# Shaping an antibody against ribosomal protein uL18

The starting design is an antibody Fv that sits across helices, strands and loops of large ribosomal subunit protein uL18 from Desulforudis audaxviator. All structures and outcomes here are computed, and none was measured.

Target: MLNKTSRKEQRERRRIRVRKKITGTRECPRLNVFRSARHIYAQLVDDERGVTLCAASTLLPELKERLGDGGGKIGVARAVGEMIAEKAKSLGIERVVFDRAGYLYHGRVKALAEGARAKGLEF

Starting design: VH: QVQLVQSGAEVKKPGASVKVSCKAFGYTFNNDIIHWVRQAPGQGLEWVGWIIVHYDWARYAQKFQGRVTMTRDTSISTAYMELSRLRSDDTAVYYCARTSDDNFYSFQSWGQGTMVTVSS VL: DIQMTQSPSSVSASVGDRVTIACQASQYIDYMLNWYQQRPGKAPQLLIYKASKLQSGVPSRFSGSGSGTDFTLTINSLQPEDFATYYCQQQYNYRRTFGGGTKLEIK

Predicted complex (target, then binder):
Amino acid sequence: MLNKTSRKEQRERRRIRVRKKITGTRECPRLNVFRSARHIYAQLVDDERGVTLCAASTLLPELKERLGDGGGKIGVARAVGEMIAEKAKSLGIERVVFDRAGYLYHGRVKALAEGARAKGLEF
Amino acid sequence: QVQLVQSGAEVKKPGASVKVSCKAFGYTFNNDIIHWVRQAPGQGLEWVGWIIVHYDWARYAQKFQGRVTMTRDTSISTAYMELSRLRSDDTAVYYCARTSDDNFYSFQSWGQGTMVTVSS
Amino acid sequence: DIQMTQSPSSVSASVGDRVTIACQASQYIDYMLNWYQQRPGKAPQLLIYKASKLQSGVPSRFSGSGSGTDFTLTINSLQPEDFATYYCQQQYNYRRTFGGGTKLEIK
């Protein structure tokens, strides 16, 4: 029997372990990733102040223009990574600490990270 | 419809300070970055700085560092730019402009401008 | 800071002409370049963002191109309302900078 809450629970345990090691600041924010079945979100977080500096997701109208006719889930995730890196650089943020939020480093999470690096974000 | 409305013209003496306001209408102010851009008579545009409204974080052009302060009051959807130790070459029209999440890469909306004249 | 150099500083043209305005950055800025139009006595208005994307409501006779350090604004078939000053502006880093402007005058 497949249980969606079981996968959610396993991801939550991985998130707790990751959060113990990763803290964002204003100068080097935490690049936080959240993924659902249909969407992927990225945000830059200053954990010292508890504030999100900027965000990008599949829900932004701008993403439709960037992708044109397609891209699949991987292409969409790459575009979100590119967008968050472009926003970061225009705020003067060059380095982040990557928080994959307990997700394994492959698929959409990997594509997002590669998109961000392609636009010059260091992590 | 997005609208930014600025305070009226100011005449100041050298050494004084000026505080220009920029009130936002027709959208959610908290999600914006408010920029300030000035234009001396007959001259080009010069970026002064920006403030991230919800984070209350301002950054400034190097030449204004130490003389400018950008603030906001979210309860009245108003951003402020205060410039101190005024000089005659600070005479300019001062604009506010916004950047939103939807179009993060540009100044989509501009205030009407505020003329600040610094003369002895 | 990233310096933005516009050329020419002014240009005279007639209604119906095609005009090209150049903008050069002092360093690599990817496509993080915007174009603004300013009519006399008015606030600037956004024309183009990300080097080539038309802002909503901007006529299709305006186009932008370029990446890296060299950028171009082209106005095809000039109209009377296009006589204004045009500015490029970089958004590659937090300290935004503008070009010196190009004044487009009626011949």
């Amino acid at each position: 029997m497949l249980n969606k809450t079981s996968r959610k629970e396993q991801r939550e345990r991985r998130r707790i372990r990751v959060r113990k090691k990763i803290t964002g600041t204003r100068e080097c924010p935490r690049l936080n990733v959240f993924r659902s079945a249909r969407h992927i979100y990225a945000q830059l977080v200053d954990d010292e102040r508890g504030v999100t500096l900027c965000a990008a997701s599949t829900l932004l109208p701008e993403l439709k223009e960037r992708l044109g006719d397609g891209g699949g889930k991987i292409g969409v995730a790459r575009a979100v990574g590119e967008m968050i890196a472009e926003k970061a650089k225009s705020l003067g943020i060059e380095r982040v600490v990557f928080d994959r939020a307990g997700y394994l480093y492959h698929g959409r999470v990997k594509a997002l990270a590669e998109g961000a690096r392609a636009k010059g974000l260091e992590f | 419809q997005v609208q930014l409305v600025q305070s009226g013209a100011e005449v100041k003496k050298p050494g004084a300070s000026v505080k220009v306001s920029c009130k936002a209408f027709g959208y959610t102010f908290n999600n914006d970055i408010i920029h300030w851009v000035r234009q001396a008579p007959g001259q080009g545009l010069e970026w002064v700085g920006w403030i991230i409204v919800h984070y209350d974080w301002a950054r400034y052009a190097q030449k204004f560092q130490g003389r400018v302060t950008m603030t906001r009051d979210t309860s009245i959807s108003t951003a402020y730019m205060e410039l101190s130790r005024l000089r005659s070459d600070d005479t300019a029209v001062y604009y506010c402009a916004r950047t939103s999440d939807d179009n993060f890469y540009s100044f989509q909306s501009w205030g009407q401008g505020t003329m600040v004249t610094v003369s002895s | 800071d990233i310096q933005m150099t516009q050329s020419p500083s002014s240009v005279s043209a007639s209604v119906g002409d095609r005009v090209t305005i150049a903008c050069q950055a002092s360093q690599y800025i990817d496509y993080m370049l915007n174009w603004y139009q300013q009519r006399p006595g008015k606030a600037p208005q956004l024309l183009i963002y990300k080097a080539s994307k038309l802002q909503s409501g901007v006529p299709s006779r305006f186009s932008g191109s370029g990446s890296g350090t060299d950028f171009t604004l082209t106005i095809n078939s000039l109209q009377p309302e296009d006589f204004a000053t045009y500015y490029c502006q970089q958004q590659y880093n937090y300290r935004r900078t503008f070009g010196g402007g190009t004044k487009l005058e009626i011949k």

Numbering is sequential along each chain. Heavy-chain Trp50, Ile52 and Phe104 and light-chain Tyr94 surround target Leu91. Heavy-chain His54 and Tyr55 reach the target's strands, while heavy-chain Tyr105 meets its helices at Glu62 and Glu86. This is the first working design.

## Design 1: heavy-chain Trp57Tyr and Asp102Ser

What follows from a smaller ring in CDR-H2 and the removal of an acid from CDR-H3?

Result: Predicted affinity rises. Tyr57 rests against target Arg26, as tryptophan did. Asp102 grazed target Glu62, whereas serine makes no lasting contact, which may ease repulsion. Heavy-chain Tyr105 also stops packing against target Glu86. Both replacements enter the working design, their effects unseparated.

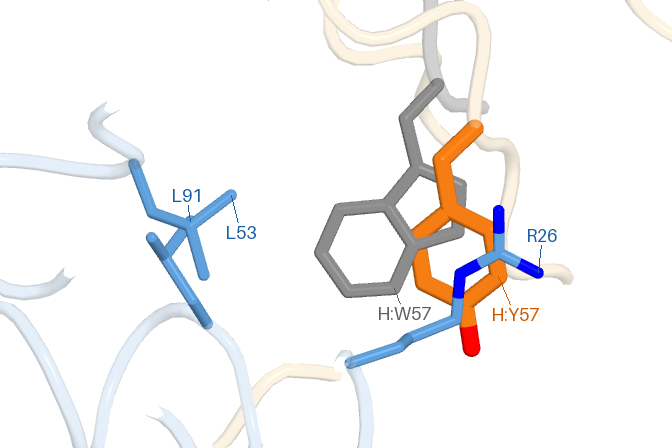
Heavy-chain Trp57Tyr, with the old side chain gray, the new one orange, and target Arg26, Leu53 and Leu91 blue. Dashes in these pictures mark polar contacts in a single prediction; the text follows the consensus of the predictions, so the two can differ.

## Design 2: heavy-chain Trp50Asp and light-chain Lys50His

How do aspartate in CDR-H2 and histidine in CDR-L2 fare?

Result: Predicted binding is far weaker. Trp50 lay against target Leu91, and Lys50 sat near the like charge of target Arg66. The variant cannot be placed reliably, but an acid is plausibly a poor neighbour for leucine. Neither replacement is kept.

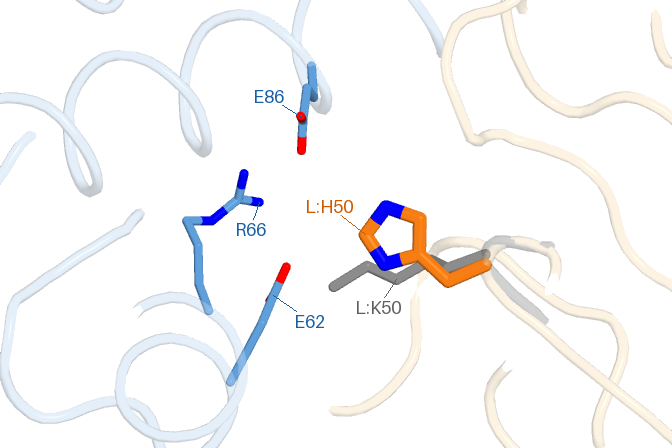
Light-chain Lys50His, laid onto the earlier pose, with target Glu62, Arg66 and Glu86.

## Design 3: heavy-chain Trp50Tyr and Tyr105His

What if CDR-H2 and CDR-H3 each take a smaller ring?

Result: The predicted loss is large, and the pair is dropped. Trp50 covered target Leu91, while Tyr105 hydrogen-bonded to target Glu62 and Glu86. Smaller rings may not reach these partners, though the new contacts are uncertain.

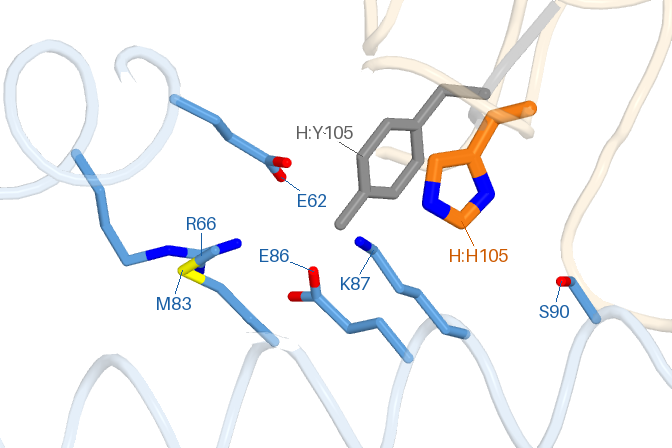
Heavy-chain Tyr105His, laid onto the earlier pose, with target Glu62, Glu86, Lys87 and Ser90.

## Design 4: light-chain Asp30Pro and Tyr49Arg

What do proline in CDR-L1 and arginine in the framework bring?

Result: Predicted affinity falls steeply, so the working design stands. Asp30 formed a salt bridge with target Lys119, despite lying near target Glu86, and Tyr49 brushed target Glu65. Proline cannot make that bridge, but without a dependable pose the cause stays open.

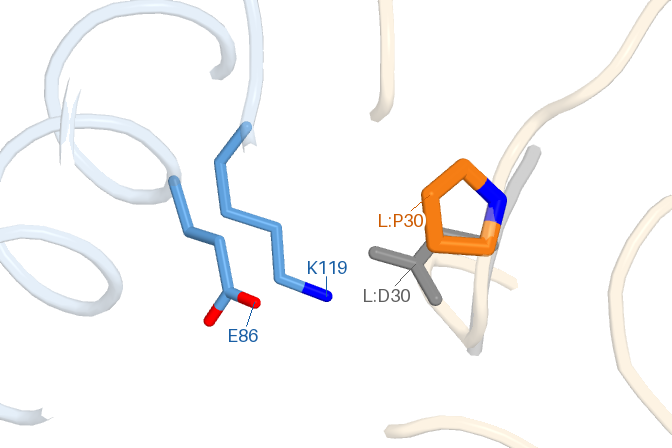
Light-chain Asp30Pro beside target Glu86 and Lys119.

## Design 5: heavy-chain Trp50Tyr and Tyr105Glu

How does Tyr50 fare alongside an acid in CDR-H3?

Result: The pair is predicted to be severely damaging and is discarded. No trustworthy pose emerges. Target Glu62 and Glu86, the former partners of Tyr105, might repel glutamate. However, Trp50Tyr is shared with Design 3 and could explain both losses.

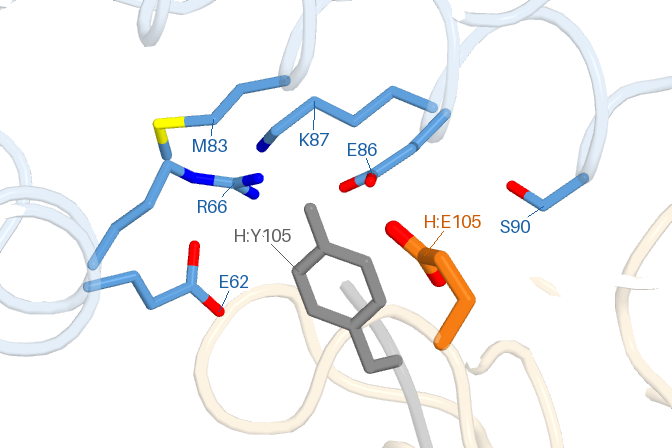
Heavy-chain Tyr105Glu with target Glu62, Arg66, Glu86 and Lys87.

## Design 6: heavy-chain Phe104Leu and Tyr105Leu

What happens when neighbouring CDR-H3 rings become leucines?

Result: Predicted binding is much weaker, and the rings stay. Phe104 nestled against target Cys54, Lys87 and Leu91, but Leu104 finds no stable partner. Leu105 lacks the tyrosine's hydrogen bonds and only skims target Glu86 and Ser90, while light-chain Arg96 loses its packing against that serine. Hydrophobicity alone seems insufficient without a ring's reach.

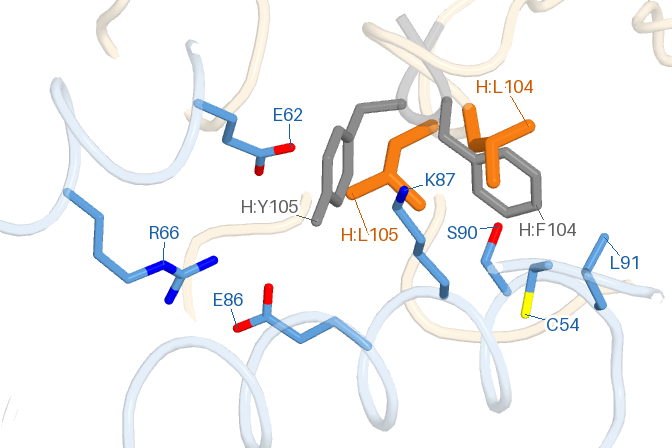
Heavy-chain Phe104Leu and Tyr105Leu with target Cys54, Glu86, Lys87, Ser90 and Leu91.

## Design 7: heavy-chain Arg59Ser and light-chain Tyr92Asn

What do shorter polar side chains do in CDR-H2 and CDR-L3?

Result: They bring a large predicted loss and are left behind. Ser59 gives up arginine's faint contact with target Leu91 and Gly92. Asn92 keeps a hydrogen bond to target Lys89 but loses the ring's packing. Shifts elsewhere may contribute: heavy-chain Tyr55 loses its bond to target Arg26 and heavy-chain Phe104 leaves target Cys54, although heavy-chain Tyr105 regains packing against target Glu86.

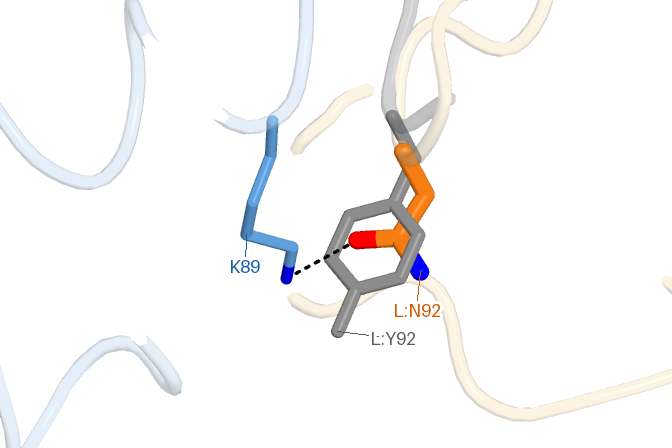
Light-chain Tyr92Asn beside target Lys89.

## Design 8: heavy-chain Tyr57Trp and Asp101Gln

What if tryptophan returns to CDR-H2 and a CDR-H3 acid becomes an amide?

Result: There is a predicted gain, and both replacements join the working design. Either ring at 57 leans on target Arg26. Asp101 grazed only target Lys87, while the longer, neutral Gln101 also brushes target Leu53, Cys54 and Ala55. Only Gln101 and Ser102 now differ from the start, so together they account for the advance over it.

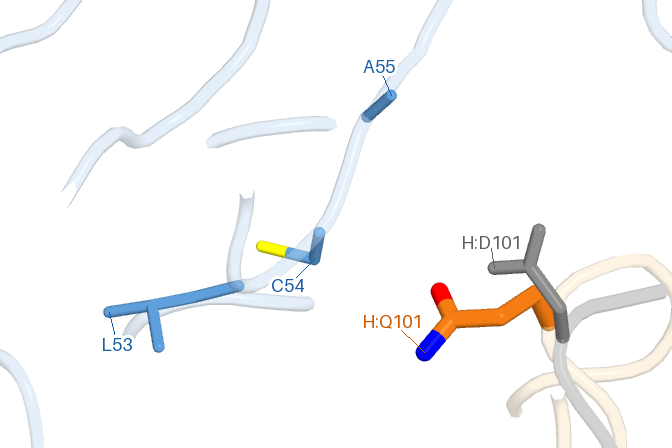
Heavy-chain Asp101Gln with target Leu53, Cys54 and Ala55.

## Design 9: heavy-chain His54Ile and Arg59His

How does CDR-H2 respond to isoleucine and histidine?

Result: Predicted affinity falls sharply, and neither is retained. In the working design, His54 and Arg59 hydrogen-bond to the backbone of target Thr52 and Leu91, respectively. Isoleucine's side chain cannot do this and histidine may be too short, though the variant's placement is unresolved.

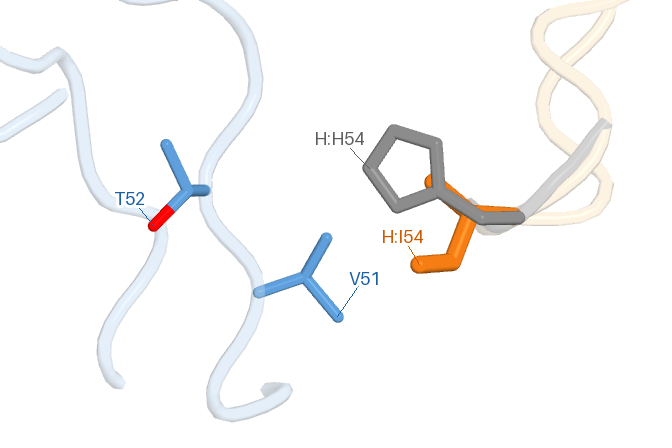
Heavy-chain His54Ile, laid onto the earlier pose, with target Val51 and Thr52.

## Design 10: heavy-chain His54Leu and light-chain Tyr94Thr

What comes of leucine in CDR-H2 and threonine in CDR-L3?

Result: The combination is predicted to be very damaging and is set aside. Leu54 loses the bond to target Thr52. Thr94 trades ring packing against target Leu91 and Gly92 for hydrogen bonds to their backbone. Heavy-chain Ile52 and Phe104 also slip off target Leu91 and Cys54, respectively. The new bonds apparently do not compensate.

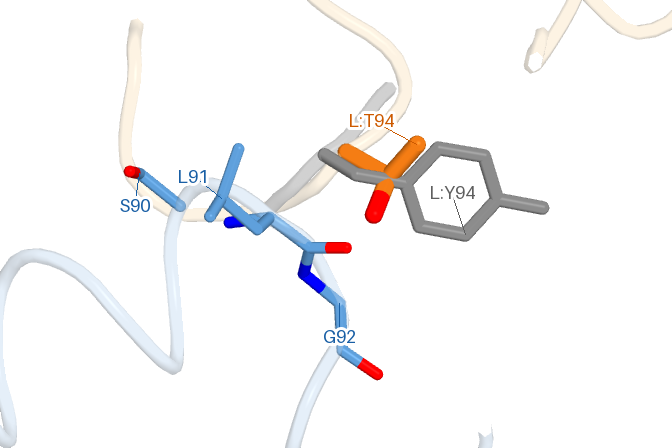
Light-chain Tyr94Thr with target Ser90, Leu91 and Gly92.

## Design 11: heavy-chain Tyr105Phe and light-chain Gln91Ser

What if CDR-H3 sheds a hydroxyl and a CDR-L3 side chain shortens?

Result: Predicted binding is stronger, and the working design takes both. Phe105 gives up contact with target Glu62 and the hydrogen bond to Glu86, settling against target Glu86, Lys87 and Ser90. Light-chain position 91 skims target Ser90 before and after. The ring's new packing is a plausible cause, but it is not isolated.

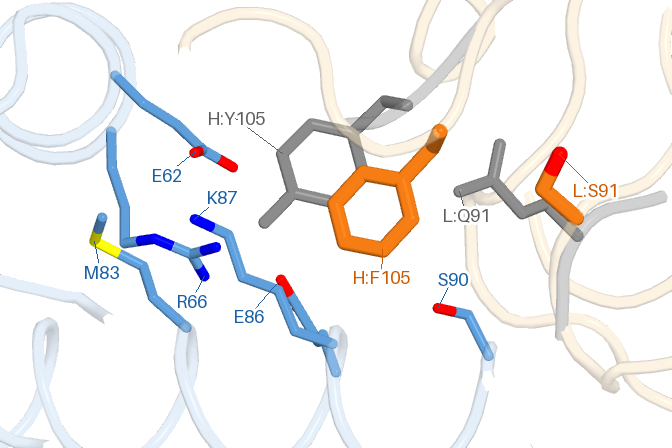
Heavy-chain Tyr105Phe and light-chain Gln91Ser with target Glu62, Glu86, Lys87 and Ser90.

## Design 12: heavy-chain Tyr55Phe and Ser102Leu

What if CDR-H2 sheds a hydroxyl and CDR-H3 takes a leucine?

Result: Predicted affinity falls, so neither is adopted. Phe55 preserves packing against target Arg26, Asp46, Arg49, Val51 and Leu53, but loses the hydrogen bonds to Arg26 and Asp46. Leu102 meets target Pro61, whereas serine grazed target Glu62. The missing hydroxyl may cost more than that contact adds.

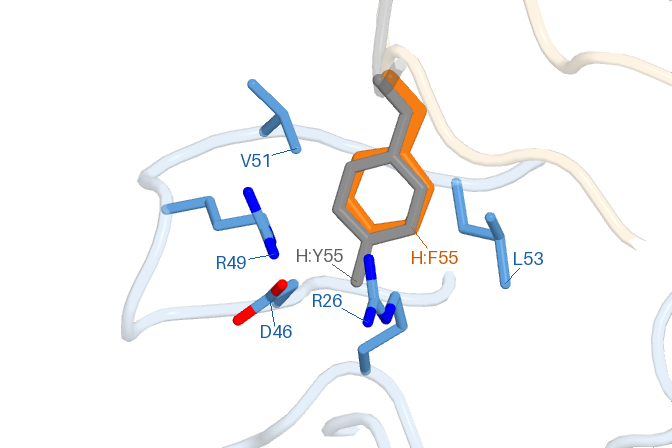
Heavy-chain Tyr55Phe with target Arg26, Asp46, Arg49, Val51 and Leu53.

## Design 13: heavy-chain Ile52Met and Asn103Met

How do flexible methionines fare in CDR-H2 and CDR-H3?

Result: They are predicted to be tolerated, with little change, and are not carried forward. Met52 keeps target Leu91 and adds target Leu53, and heavy-chain Trp57 now reaches Leu91 too. Position 103 has no lasting contact either way. The contacts do not explain why extra packing brings no benefit.

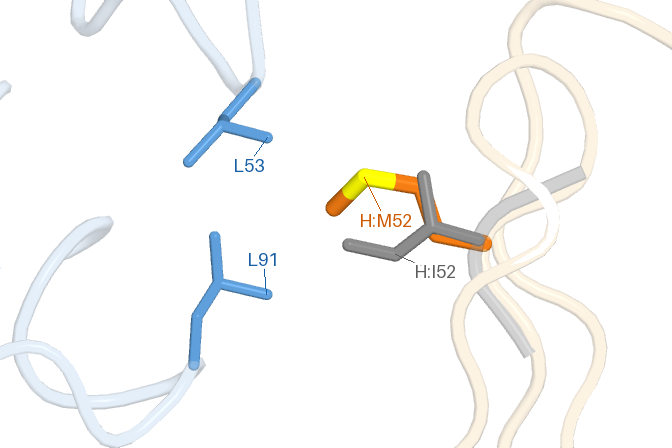
Heavy-chain Ile52Met with target Leu53 and Leu91.

## Design 14: heavy-chain Ser102Ile and light-chain Lys50Gly

What follows from more bulk in CDR-H3 and a glycine in CDR-L2?

Result: Predicted affinity stays about level, and the working design is unchanged. Ile102, like serine, only brushes target Glu62. Gly50 loses lysine's packing and salt bridge with that glutamate, but light-chain Lys53 gains a bridge to target Glu65, perhaps compensating.

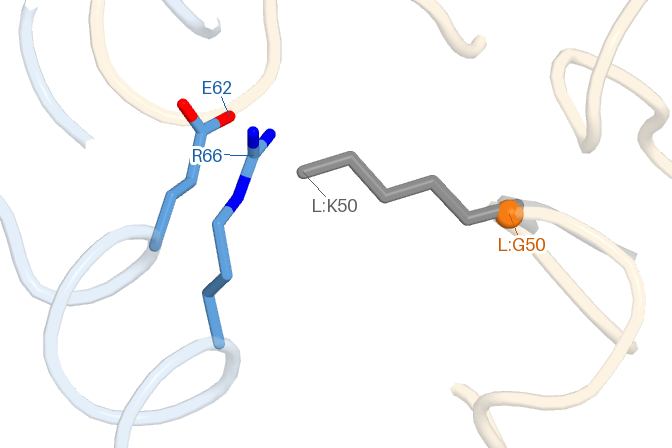
Light-chain Lys50Gly with target Glu62 and Arg66.

## The final design and what uL18 wants

Design 11 is the best overall, with a confidently modelled interface and a large predicted gain over the start. It carries heavy-chain Asp101Gln, Asp102Ser and Tyr105Phe, plus light-chain Gln91Ser.

Final design: VH: QVQLVQSGAEVKKPGASVKVSCKAFGYTFNNDIIHWVRQAPGQGLEWVGWIIVHYDWARYAQKFQGRVTMTRDTSISTAYMELSRLRSDDTAVYYCARTSQSNFFSFQSWGQGTMVTVSS VL: DIQMTQSPSSVSASVGDRVTIACQASQYIDYMLNWYQQRPGKAPQLLIYKASKLQSGVPSRFSGSGSGTDFTLTINSLQPEDFATYYCQQSYNYRRTFGGGTKLEIK

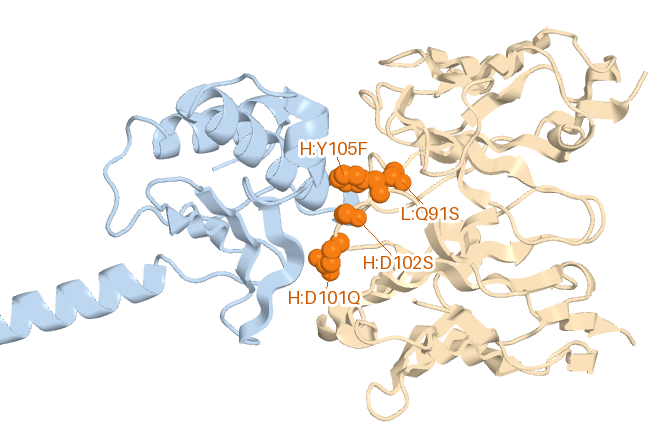
The final complex, with the target pale blue, the binder pale orange and side chains that differ from the start as orange spheres.

The predictions favor aromatic cover around target Leu91, from heavy-chain Trp50 and Phe104 and light-chain Tyr94, with heavy-chain Phe105 along the same helix. They also favor hydrogen bonds from heavy-chain His54 and Arg59 to the target backbone, and from heavy-chain Tyr55 to target Arg26 and Asp46. Neutral side chains appear preferable to aspartates at heavy-chain 101 and 102, while heavy-chain 52 and light-chain 50 allow some variety.

Because replacements came in pairs, these preferences are inferences. On balance, the predictions advise against shrinking the rings around target Leu91, stripping CDR-H2 of its hydrogen-bonding groups, or placing CDR-H3 acids near target Glu62 and Glu86.